Student: The target is a putative branched-chain amino acid ABC transporter ATP-binding protein: MTDLLTIENLRAGYGQAVVLPNMSLALPEGQVLALLGRNGTGKTTLINSIVGVTRRFQGKLALAGTDITSLRADQRARAGIGWVPQERNIFRSLTVEENMTAVAQPGPWTVERVYQMFPRLKERRNNFGNQLSGGEQQMLAIGRALTLNPKVLLLDEPTEGLAPIIVEELLAAIGTISRAGGLCSIIVEQHAQKLLALADRVVILERGTIVHDAPSSDLKADPAPLERHLGVSSAAAH

The starting design is a 73-residue minibinder: EEEEKEEKLEELQKLIEELIEEVEEKGKKKFIYFLGIAYYILVRNLEDGKINIEAVLDDIKEFIENEEEEEEE

Here is the predicted structure of the unmutated complex.
């Protein structure tokens, strides 16, 4: 199995502040990785480093065997790095359909396939992005990222601030994306329970380093690492 | 007609590169990603003219202006 995304000995941060002192991580095609950790542990910085928007002091990155270490973020977007930031950043002056058709690239993820996954977006296809609820904006951000047909899909806290029913819809959609194949995914979340059934693998960060890296089934059988690294309140035990 | 589209694409590519340089100078690298996506929009707009590229560039500029709320990471 050849890795689709590789990160080797990455030292990265912002300005002179190092957030990831030495990060190594590899994802094969088809894998969904849940990236967990308390706030401030480097989760978003890892996503941002793959996108190409942090300062890299050391290390290398490769995508589908091609070295992308020196590519700017615009070049990484065109190389197949798909990104849904926490802020979503949909094009508010374009309609729902235009947000997707404007960027669409050849591949299995068409606008129609996105509408099948998110029927509410089809209902809203002629609405402008600024006329959508937060949940609808999140669906659109994911749909737009898919129509680029990326090799890697990076979702930064995609369920944050959304009603439970919308969270369930988004997680089901991410499961559909995962089963379709053709890409690997990293999903950043604070709450592990939502992702254990969805993800193939869980990585937990603490102070910018990996303190847990194992199949998600290990945490279903033994949740102790979740309690140890994310605390009692995040365990939902109480 | 084909030659005119190629000249327009080159001109728009230069504008995107200039904006990337400006964004880099301001330390707002997060939004360079979206300028990469805007390249696809430019190409499609030259083919069929259905997408308002000026509106997209304005939206990207708004992302840049709102970054203050995101600098805490």
């Amino acid at each position: 199995m050849t890795d689709l995304l590789t990160i080797e000995n990455l030292r990265a941060g912002y300005g002179q502040a190092v957030v990831l002192p030495n990060m190594s991580l590899a994802l094969p095609e088809g894998q969904v990785l849940a990236l967990l950790g308390r706030n401030g542990t480097g989760k978003t910085t890892l996503i941002n480093s793959i996108v190409g928007v942090t300062r890299r002091f050391q290390g290398k990155l490769a995508l589908a065997g091609t070295d992308i270490t020196s590519l700017r973020a615009d070049q990484r977007a065109r190389a197949g790095i798909g990104w849904v930031p926490q802020e979503r950043n949909i094009f508010r002056s374009l309609t729902v359909e235009e947000n997707m058709t404007a960027v669409a690239q050849p591949g299995p993820w068409t606008v129609e396939r996105v509408y099948q996954m998110f029927p509410r977006l089809k209902e809203r296809r002629n609405n402008f992005g600024n006329q959508l609820s937060g949940g609808e904006q999140q669906m659109l951000a994911i749909g737009r990222a898919l129509t680029l047909n990326p090799k890697v899909l990076l979702l930064d806290e995609p369920t944050e601030g959304l009603a439970p029913i919308i969270v369930e819809e988004l997680l089901a959609a991410i499961g559909t994306i995962s089963r379709a194949g053709g890409l690997c995914s990293i999903i950043v979340e604070q709450h592990a329970q939502k992702l254990l059934a969805l993800a193939d693998r869980v990585v937990i960060l603490e102070r910018g380093t990996i303190v847990h890296d194992a199949p998600s089934s290990d945490l279903k059988a033994d949740p102790a690492p979740l309690e140890r690294h994310l605390g009692v309140s995040s365990a939902a035990a109480h | 007609e084909e030659e005119e589209k190629e000249e327009k694409l080159e001109e728009l590519q230069k504008l995107i590169e200039e904006l990337i340089e400006e964004v880099e100078e301001k330390g707002k690298k997060k939004f360079i990603y979206f300028l990469g996506i805007a390249y696809y929009i430019l190409v499609r707009n030259l083919e069929d003219g259905k997408i308002n590229i000026e509106a997209v560039l304005d939206d990207i500029k708004e992302f840049i202006e709102n970054e203050e709320e995101e600098e805490e990471e």

What does the site look like?

Tutor: The target offers nonpolar surface around W83, F91, L94, V103 and L148, along with charged R72, D74, R78, E87 and R92. Binder helix 2 runs across much of the site, helix 3 lies along the target loop from N89 to L94, and helix 1 meets target R72 and D74. All structures and binding outcomes here come from computation rather than measurement.

Student: What do R44K in helix 2 and E73D at the binder's tail do?

Tutor: This mutant is computed to be neutral, so the starting design remains the baseline, the best design so far. R44 hydrogen-bonds to the backbone of target T101 and A104 and rests against A102, whereas lysine only grazes them. Binder position 73 has no lasting contact either way. The contacts don't explain why losing those bonds costs so little.

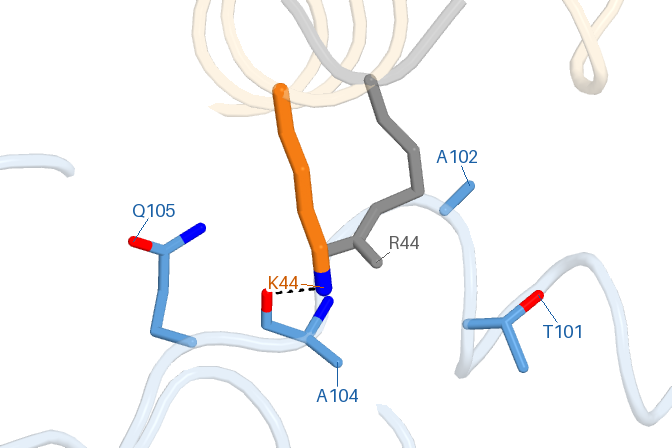
R44K beside target T101, A102 and A104, with the old side chain gray, the new one orange and target residues blue. Throughout, dashed lines are the polar contacts of just the one model drawn; a bond that most other predictions lack is treated as absent in the text.

Student: How about K30R in helix 2 with N66E in helix 3?

Tutor: The pair is expected to help, and becomes the baseline. R30 keeps lysine's packing against target W83 and salt bridge to E87, adding a hydrogen bond to N89. Binder position 66, previously without a steady partner, now forms a salt bridge with target R92. Either substitution could supply the gain.

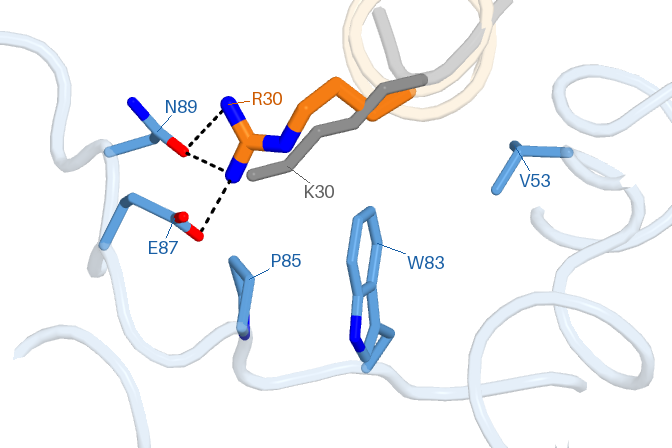
K30R near target W83, E87 and N89.

Student: And R30L at that same helix 2 position?

Tutor: It is computed to be strongly unfavorable, so R30 stays. Leucine touches target V53 and W83 but gives up the salt bridge to E87 and the hydrogen bond to N89. Nonpolar packing apparently cannot replace those polar interactions.

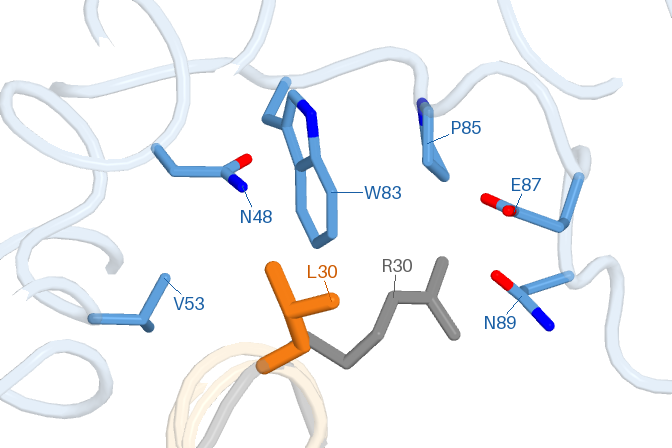
R30L among target V53, W83, E87 and N89.

Student: What happens with Y33M in helix 2 and A55N in helix 3?

Tutor: They are expected to hurt badly, and are dropped. Y33 nestles against target V51, A77 and W83 and hydrogen-bonds to the backbone of I81 and W83. Methionine, with no ring or hydroxyl, keeps only the V51 and W83 packing, and binder helix 1 loses its contacts with target R72. N55 gains a hydrogen bond to the target's S93 backbone. Losing tyrosine is a plausible cause, though this mutant doesn't isolate it.

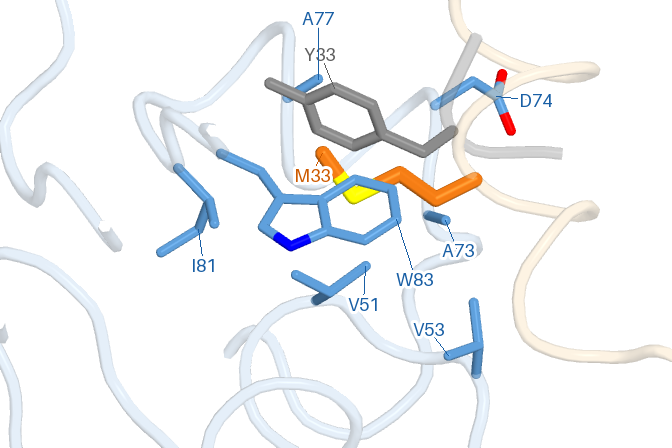
Y33M amid target V51, A77, I81 and W83.

Student: What about F31Y alone, in helix 2?

Tutor: That substitution is computed to be unfavorable, and F31 remains. Phenylalanine just brushes target N89, while tyrosine makes no persistent contact. So small a difference doesn't explain the result.

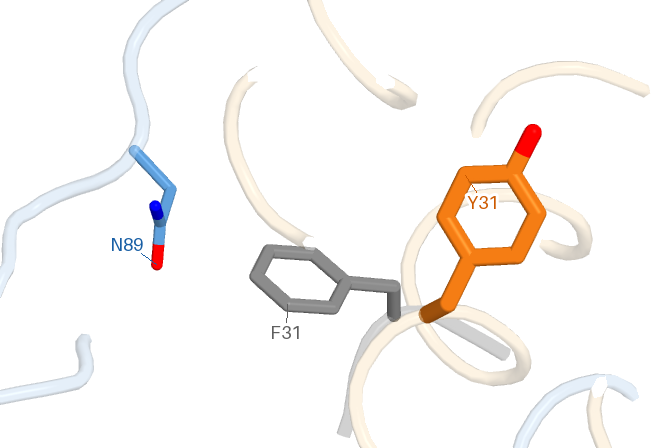
F31Y with target N89.

Student: Suppose helix 2 takes R30K, F34L, G36A and Y40R together.

Tutor: The combination is expected to hurt greatly, so the baseline stands. K30 loses the hydrogen bond to target N89. L34 still touches N89 but lacks phenylalanine's packing against target W83 and P85, while A36 settles against target D74. R40 trades tyrosine's contacts with target R78 for V103 packing and a Q105 hydrogen bond. Binder helix 1 also lets go of target R72. No single substitution can be blamed.

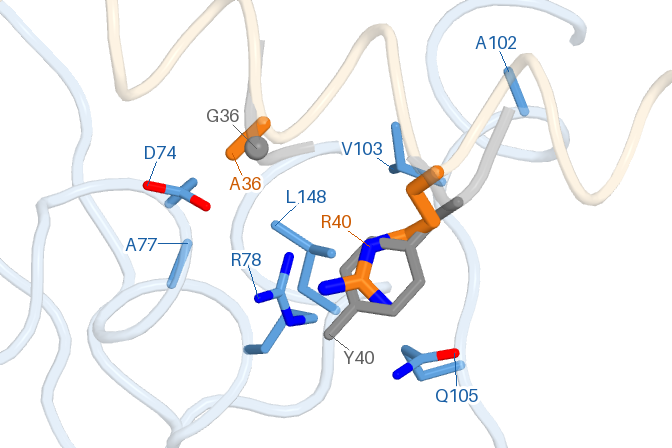
Y40R and G36A near target D74, R78, V103 and Q105.

Student: And Y33H and R44L in helix 2, with I51F and F63L in helix 3?

Tutor: This mutant is computed to be highly unfavorable and is discarded. In the baseline, Y33 and R44 hydrogen-bond to the target backbone, I51 lies against target L94, E98 and A102, and F63 against target N89 and R92. The mutant cannot be placed reliably on the target, so its contacts are unknown.

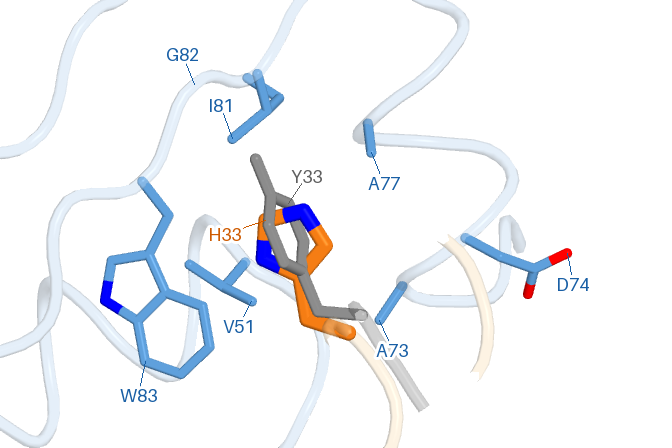
Y33H with target V51, A77, I81 and W83.

Student: What does reversing a helix 3 charge with E66R do?

Tutor: It is expected to hurt, so E66 is kept. The salt bridge with target R92 gives way to neighboring positive charges. Lost attraction and added repulsion probably account for the result.

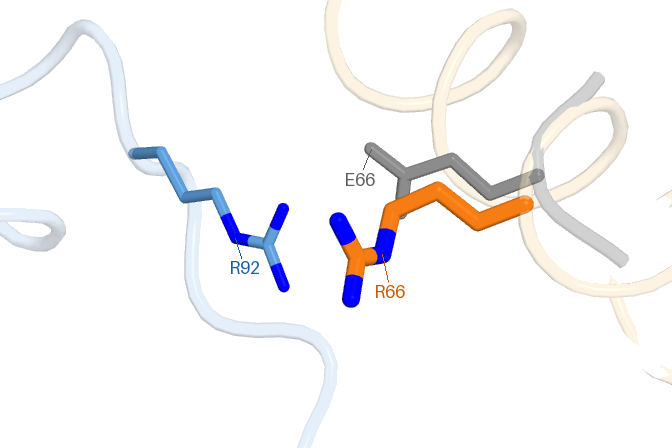
E66R beside target R92.

Student: How does Y40I in helix 2 fare?

Tutor: Y40I is computed to be favorable and joins the baseline. Isoleucine still packs against target R78 and L148, though tyrosine's Q105 contact and hydrogen bond to the R78 backbone disappear. Meanwhile binder R44 gains packing against target V103 and A104, and binder N45 bonds to the target's A102 backbone. A more compact nonpolar side chain may let this end of the helix sit closer.

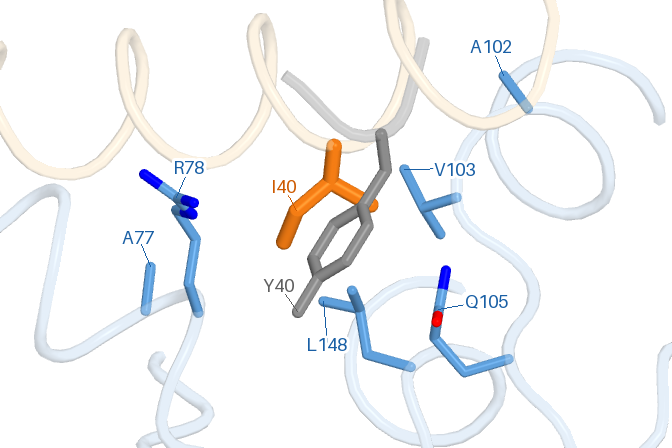
Y40I near target R78, Q105 and L148.

Student: What about V43E with R44K, further along helix 2?

Tutor: Together they are expected to make little difference, and neither is adopted. E43 forms a salt bridge with target R78, where valine had no steady contact. K44 keeps the backbone hydrogen bond to target A104 but loses the one to T101. These effects might cancel, or both might be small.

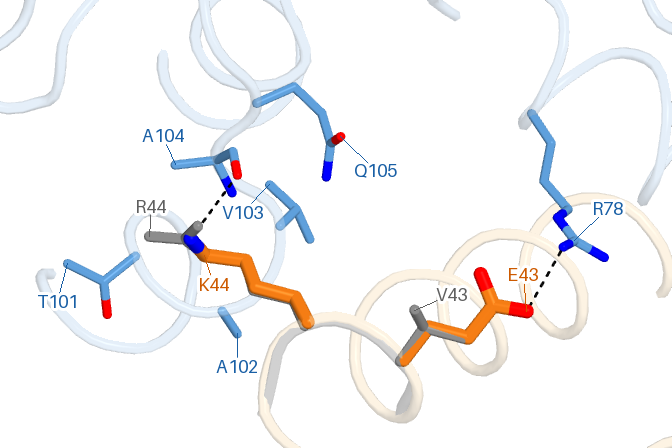
R44K and V43E with target R78, T101 and A104.

Student: And I37L, Y39L and V43E in helix 2, plus N52I in helix 3?

Tutor: This set is expected to help, and all of it enters the baseline. L37 lies against target F91 and L148, as isoleucine did. L39 gives up tyrosine's packing against target R78 and only skims D74, while E43 pairs with R78's charge. I52 adds a nonpolar contact with target L94 that asparagine lacked, though binder I41 loses target F91 and binder N45 loses its backbone bond. The new contacts may outweigh the losses, but individual contributions are unresolved.

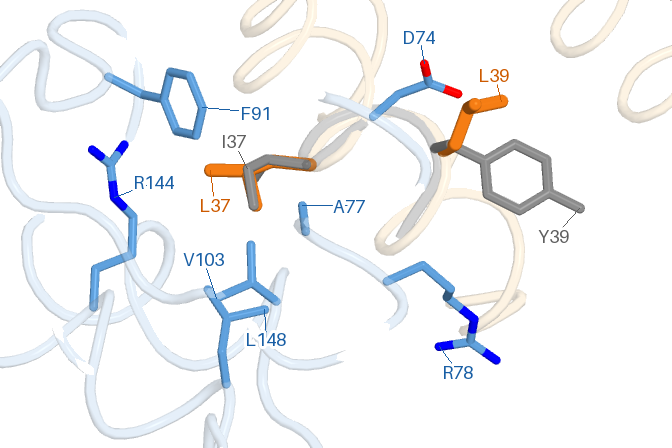
I37L and Y39L among target D74, R78, F91 and L148.

Student: What follows from I40A in helix 2 and D59K in helix 3?

Tutor: They are computed to be very unfavorable, leaving the baseline unchanged. I40 rests against target A77 and L148, and D59 hydrogen-bonds to target S93 and the backbone of R92 and S93. No trustworthy arrangement emerges for the mutant. Alanine may leave a gap, and lysine cannot accept hydrogen bonds as aspartate does, but either explanation is an inference.

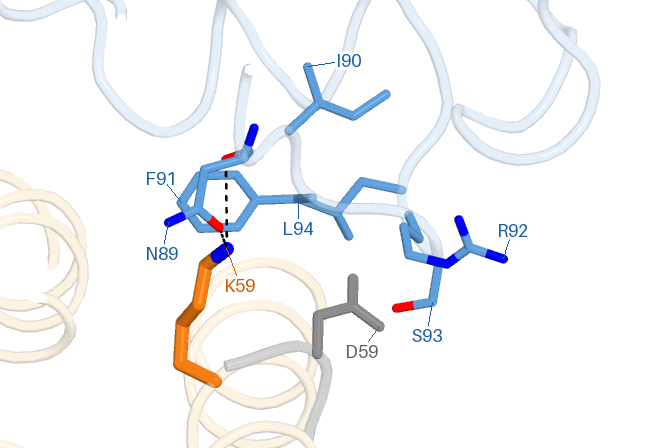
D59K beside target F91, R92 and S93.

Student: And I40P on its own?

Tutor: Proline there is expected to hurt severely, so I40 stays. Packing shifts from target A77 and L148 to R78, and binder L37, I41 and V56 lose contact with target F91, V103 and L94, respectively. Proline lacks the backbone NH that a helix uses, so it probably distorts helix 2.

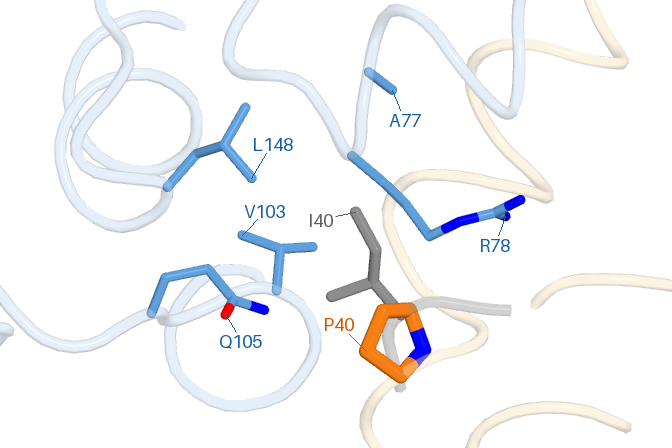
I40P near target A77, R78 and L148.

Student: What about D48R in a binder loop and E72K near the tail?

Tutor: The mutant is computed to be about neutral and is not carried forward. Neither position engages the target steadily before or after, which may be why the charge reversals are tolerated.

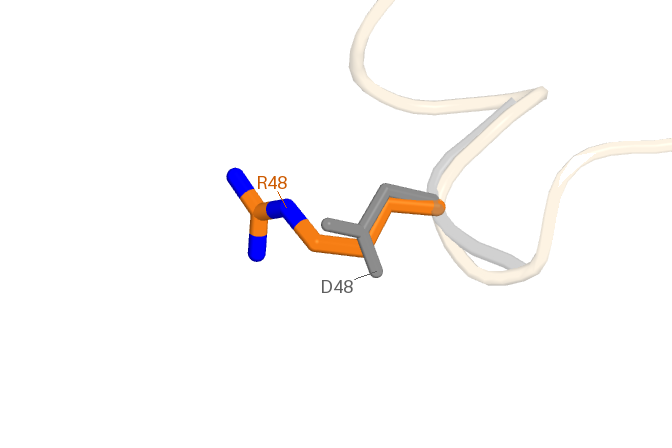
D48R, with no target residue near enough to draw.

Student: How about R44K in helix 2 with F63M in helix 3?

Tutor: They are expected neither to help nor to hurt, and the baseline holds. Here lysine matches arginine's hydrogen bonds to the backbone of target T101, A102 and A104. M63 keeps phenylalanine's contact with target N89 but loses R92, apparently at little cost.

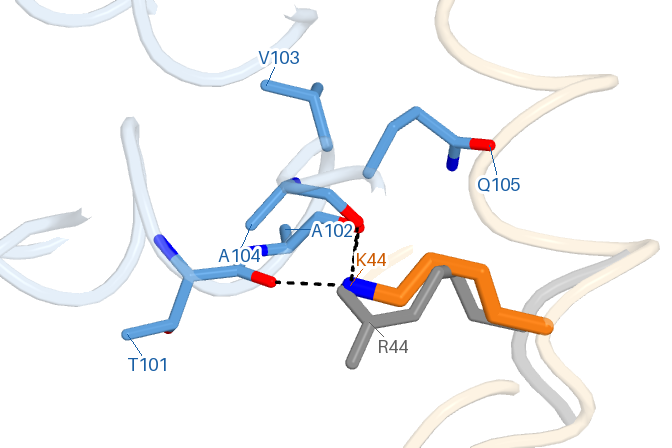
R44K alongside target T101, A102 and A104.

Student: Which design comes out best overall?

Tutor: The one carrying K30R, I37L, Y39L, Y40I, V43E, N52I and N66E: EEEEKEEKLEELQKLIEELIEEVEEKGKKRFIYFLGLALIILERNLEDGKIIIEAVLDDIKEFIEEEEEEEEE

It is computed to be far more favorable than the start, with a confidently predicted interface.

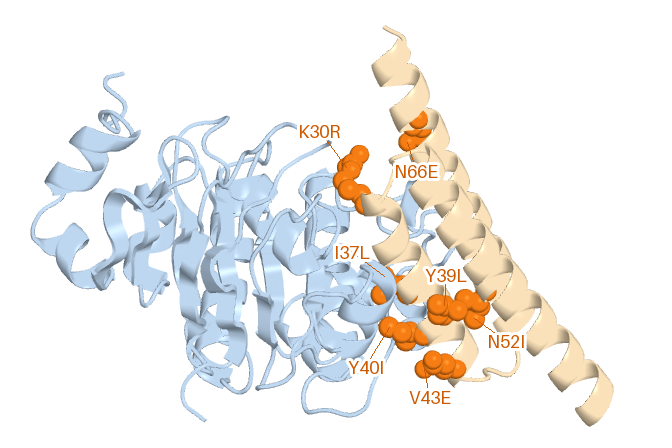
The final complex, with the target pale blue, the binder pale orange and side chains that differ from the start as orange spheres.

Student: So what does this target want from a binder?

Tutor: The predictions favor a nonpolar helix face bordered by complementary charges. Single substitutions support arginine over leucine at binder position 30 by target E87, glutamate over arginine at 66 by target R92, and isoleucine over tyrosine or proline at 40 by target L148.

Other preferences rest on contacts and combined substitutions, so they are less certain. The binder's aromatic Y33 and F34 cover target W83, with Y33 also bonding to the backbone. Its aliphatic L37, I41, I52, V56 and I60 cover the target patch of F91, L94, V103 and L148. Acidic D59 suits the target's R92 and S93 loop, and E43 complements target R78. Binder position 44 appears to accept arginine or lysine.

The predictions disfavor proline at binder position 40, tyrosine at 31, leucine at 30, a positive charge facing target R92, and combinations that remove Y33, F34 or D59.